The binder covered a largely hydrophobic patch on an XRE family transcriptional regulator from Alphaproteobacteria, made up of two helical stretches and an adjoining loop, with charged residues at its edges. The structures and binding effects described here came from model predictions, and experiments might show something different.

Target sequence: MDEVEERRHVVLRNLAVHAGAARGRLRLSLDAAARLACLAPEVLAAIENGSDCASSLTVATHLALFLGLTELGLPRPRPAGME

Starting minibinder, 74 residues: MSEKEKRREAIDRAFDFMQDLMRLADKTKGRPKLRARIYKLALIYIDYLDKGDVLEIPEEYGREFERLRREANN

A model of the two together, with the target as the first chain:
Amino acid sequence: MDEVEERRHVVLRNLAVHAGAARGRLRLSLDAAARLACLAPEVLAAIENGSDCASSLTVATHLALFLGLTELGLPRPRPAGME
Amino acid sequence: MSEKEKRREAIDRAFDFMQDLMRLADKTKGRPKLRARIYKLALIYIDYLDKGDVLEIPEEYGREFERLRREANN
């Protein structure tokens, strides 16, 4: 549980960095994108400005996929022996 | 291997698969039905992660992942 929670915060931070630009590339207003992603506009705004800490991984991933992001910002485990 | 360690590894695997599926979906922009199948599988993995059921992910999803990878590289 703690491991999933840590990764949730990483994913939300990655969305805060990238979601606004991705929405702009789709030429969607905040309200239109929120409607299409089934989010309250206030929640999407909070995600984009980095203040959201409550959205689930499912919500965050669905938004990332809708926006066409290819990364969630998670570090990859290093293969054994790389260190 | 401890139960905590097994759970952590399952979480890591599920995130790795989901991330790989997002990258695979990027290769399929011109094939919307295939891309939708890839997205669907990614969301299934994330749902198991959200619910804390990572040790209960059916192995058939790993086989579906390999099938999708083959189709995407076709």

Helix 1 of the binder ran from target E3, V4 and R7 across to the target loop around T70–L74. Helix 2 lay along the target helix carrying L57, T58, T61, H62 and L65. Each design was made from the current lead, initially the starting sequence, and compared with it.

Y39→M, in helix 2, decreased predicted affinity. Methionine rested against target L65 as tyrosine had, while binder M22 gained contact with target T61 and binder F15 lost target L74. The local contacts did not explain the decrease.

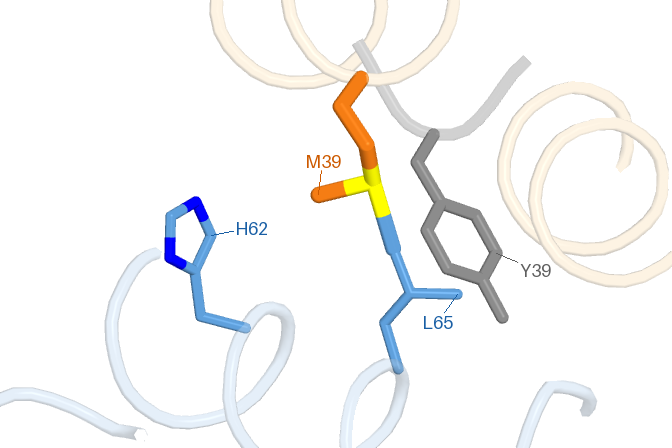
Y39→M beside target H62 and L65, with the old side chain in gray, the new one in orange and target residues in blue. The close-ups each come from a single predicted structure, whose polar contacts are dashed; the text follows the consensus of the predictions, so the two can differ.

With Q19→Y, in helix 1, predicted affinity decreased sharply. Glutamine had hydrogen-bonded to the backbone of target T70 and L72 and leaned on E71. The variant could not be placed reliably on the target, possibly because a bulky ring could not reproduce the amide's bonds to the loop.

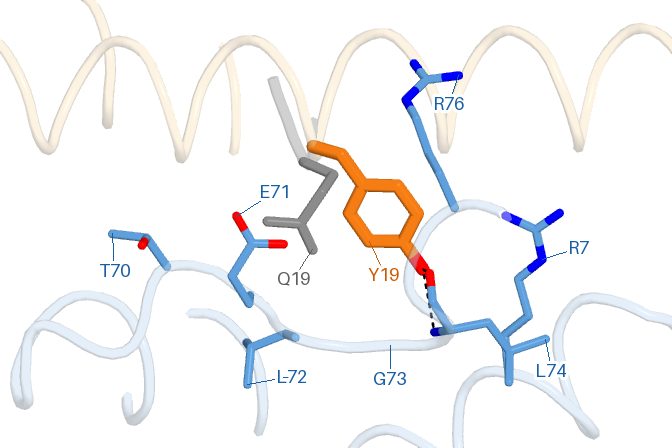
Q19→Y with the target loop T70–L74 and nearby R7 and R76.

R23→Y brought a large decrease in predicted affinity. Arginine had formed a salt bridge with target E71, despite lying near the like charge of target R76. This design's binding arrangement was also uncertain, so loss of the charge pair was only a plausible cause.

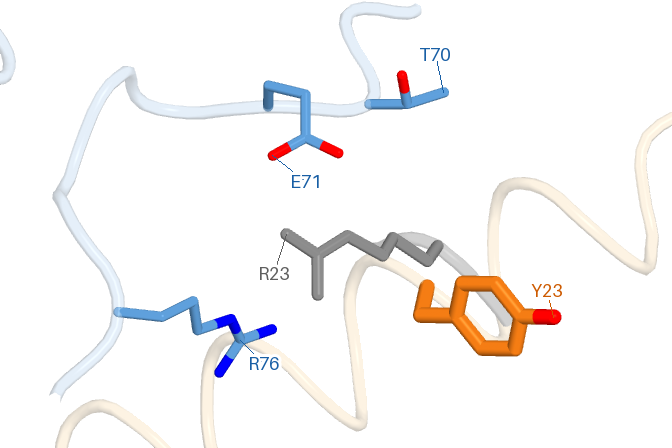
R23→Y, laid onto the earlier design's pose, near target T70, E71 and R76.

Y39→T increased predicted affinity, and this design became the current lead. Threonine kept the contact with target L65, and binder R35, a helical turn away, gained a hydrogen bond to that leucine's backbone. The short side chain may have allowed an approach that the longer tyrosine and methionine did not.

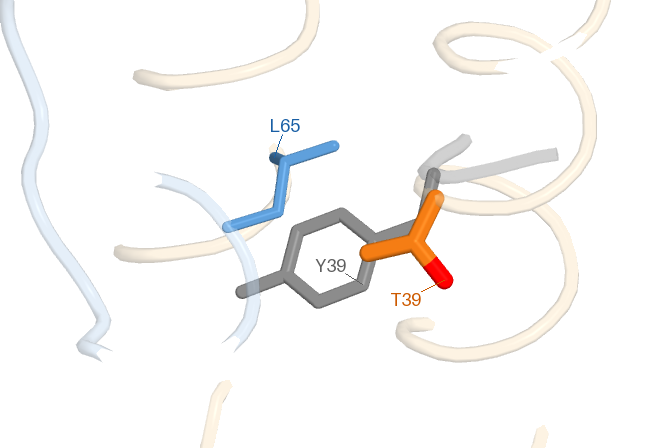
Y39→T next to target L65.

Predicted affinity was essentially unchanged by M22→L, and methionine was retained. Leucine still met target L65, T70 and L72 but no longer reached L69 or E71, suggesting that those outer contacts added little.

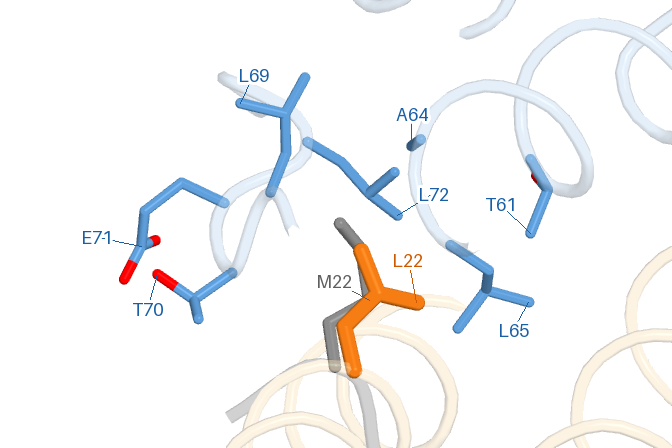
M22→L among target T61, A64, L65 and L69–E71, together with L72.

F15→Y decreased predicted affinity greatly. The ring stayed against target R7 and L74 but exchanged L57 for L72, and binder Q19 lost its bond to the backbone of target T70. The added hydroxyl probably suited this leucine-rich site poorly, shifting the ring and disturbing its neighbour.

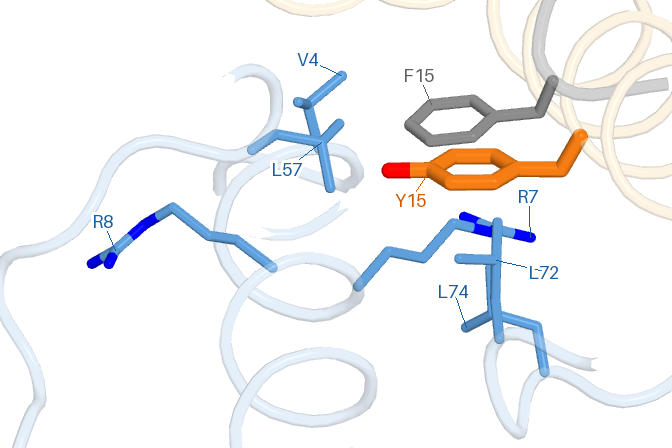
F15→Y surrounded by target V4, R7, L57, L72 and L74.

After D26→N, predicted affinity decreased. Asparagine preserved the contact with target T70 and added a hydrogen bond to the backbone of L69. Binder Q19, however, gave up its bonds to target T70 and E71 and bonded to the L74 backbone instead. That rearrangement may have cost more than the new bonds supplied.

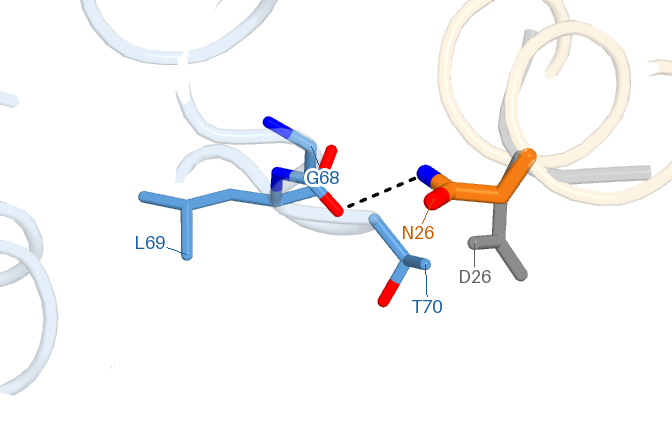
D26→N alongside target G68, L69 and T70.

The Q19→M design showed a steep decrease in predicted affinity. Methionine lay against target L74, with none of glutamine's hydrogen bonds to T70, E71 and L72. Since a flexible chain of similar size also fared badly, as tyrosine had, the polar amide seemed to be what mattered.

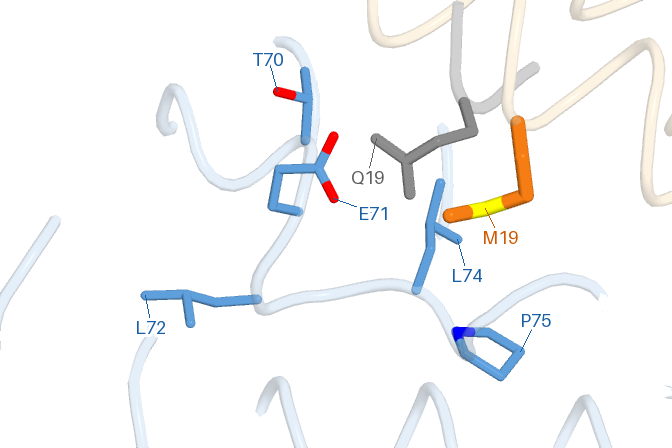
Q19→M facing target T70, E71, L72, L74 and P75.

R35→I decreased predicted affinity. Isoleucine could not replace arginine's hydrogen bond to the backbone of target L65 and made no lasting contact with the target. Farther along helix 2, binder D50 also lost its hold on target L57.

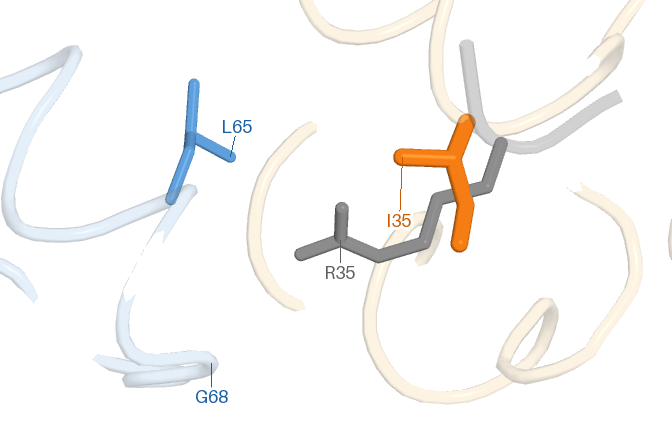
R35→I near target L65 and G68.

R35→M likewise led to a decrease in predicted affinity. The backbone bond to target L65 disappeared again, as did binder T39's contact with that residue. Length and flexibility were apparently not enough without a hydrogen-bond donor.

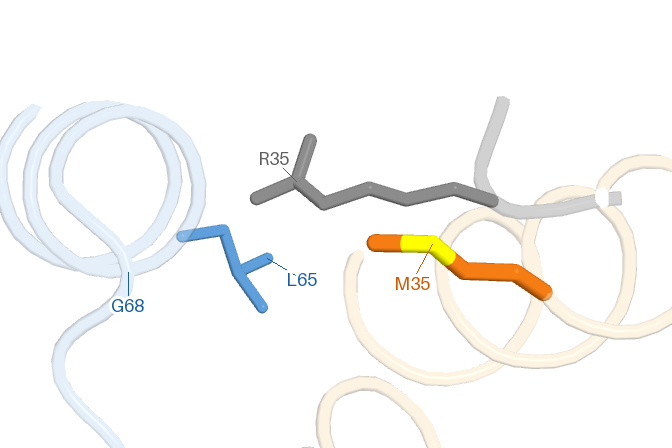
R35→M with target L65 and G68.

Predicted affinity decreased with D50→V. Aspartate had accepted hydrogen bonds from the backbone of target L57 and T58 and from the T58 side chain, whereas valine only grazed both residues. A carboxylate suits the exposed NH groups at the start of a helix, which probably explained the preference.

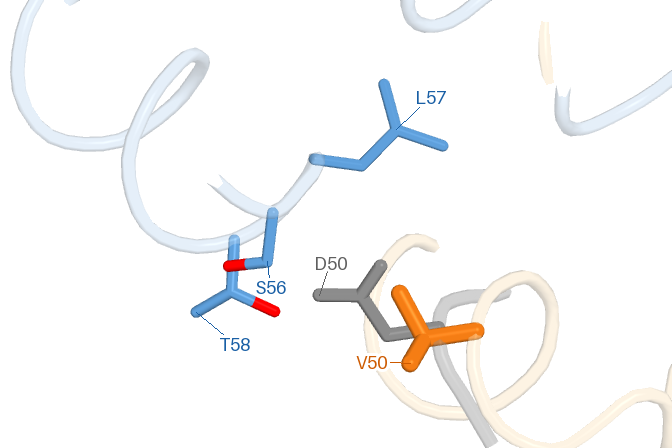
D50→V opposite target S56, L57 and T58.

I46→A produced a large increase in predicted affinity and joined T39 in the current lead. Alanine still touched target L57 and T58, while the contact with T61 passed to binder L43. The backbone of binder D47 gained a hydrogen bond to target T58, and binder M18 reached target L72, although binder Q19 lost its bond to target E71. Removing bulk likely let the helices settle closer together.

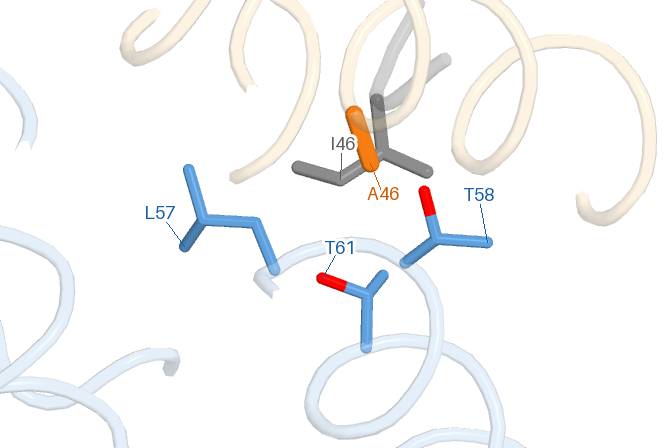
I46→A against target L57, T58 and T61.

With A46→Y, predicted affinity decreased sharply. Tyrosine contacted target T58 and T61 instead of L57 and T58, and its backbone bonded to T58. Meanwhile, binder M18 and L43 lost target T61, and binder L49 lost target V4. The ring appeared to prop the surfaces apart, consistent with alanine's advantage over isoleucine.

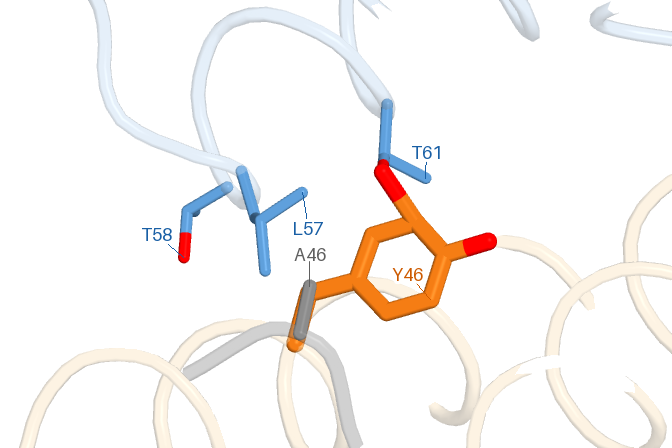
A46→Y beside target L57, T58 and T61.

R7→K on the binder left predicted affinity about the same and was not carried forward. Neither side chain engaged the target consistently, and the change preserved the positive charge.

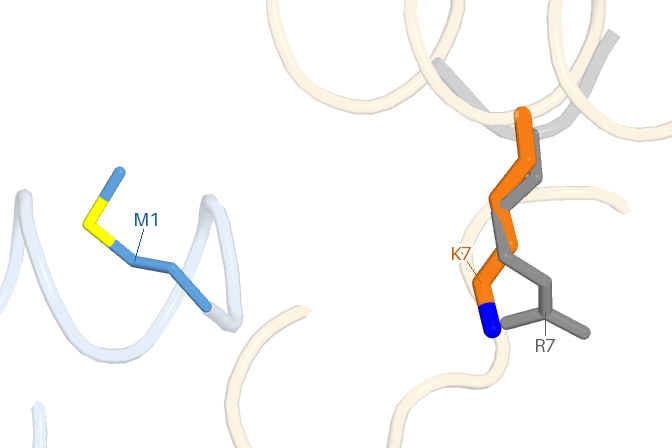
Binder R7→K shown with target M1.

D26→Y decreased predicted affinity. Tyrosine lay against target R76, abandoning the contact that aspartate had made with T70. Both replacements tried here removed a negative charge, which may have contributed, though aspartate had shown no salt bridge to the target.

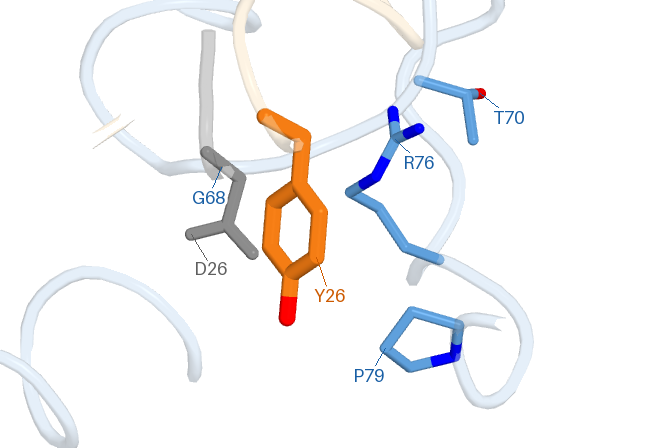
D26→Y with target G68, T70, R76 and P79.

After A25→R, predicted affinity held roughly steady, and the current lead kept its alanine. Where alanine had only brushed target L65, arginine rested on it and hydrogen-bonded to its backbone. Binder R35 lost its own bond to that backbone, so one donor seemed simply to have replaced another.

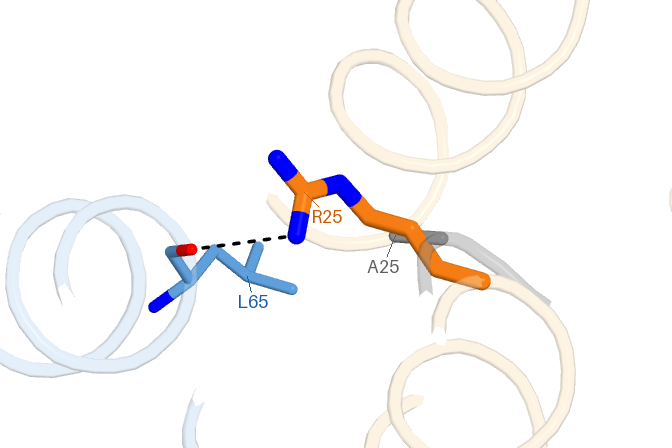
A25→R next to target L65.

The best design overall combined Y39→T and I46→A. Its predicted affinity was greatly increased over the start, and its interface was modelled with confidence.

Final sequence: MSEKEKRREAIDRAFDFMQDLMRLADKTKGRPKLRARITKLALIYADYLDKGDVLEIPEEYGREFERLRREANN

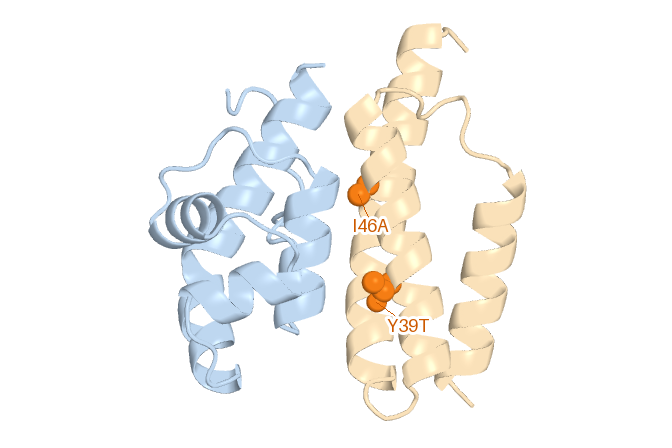
The final complex, with the target in pale blue, the binder in pale orange and the changed side chains T39 and A46 as orange spheres.

Against this target, the predictions favored a close-fitting hydrophobic centre bordered by hydrogen bonds to the target backbone. On binder helix 1, that meant phenylalanine at 15 against target L57 and L74, methionine or leucine at 22, and glutamine at 19 to bond to the loop at target T70 and L72. Arginine was preferred at 23, opposite target E71, and aspartate at 26, beside target T70. On helix 2, they favored a donor such as R35 for the backbone of target L65 and aspartate at 50 for target L57 and T58. Between these polar anchors, small side chains did best, with threonine at 39 and especially alanine at 46.

The predictions argued against bulk at binder position 46, methionine at 39, asparagine at 26, tyrosine at 15, 19, 23 or 26, and nonpolar replacements for the hydrogen-bonding side chains at 19, 35 and 50.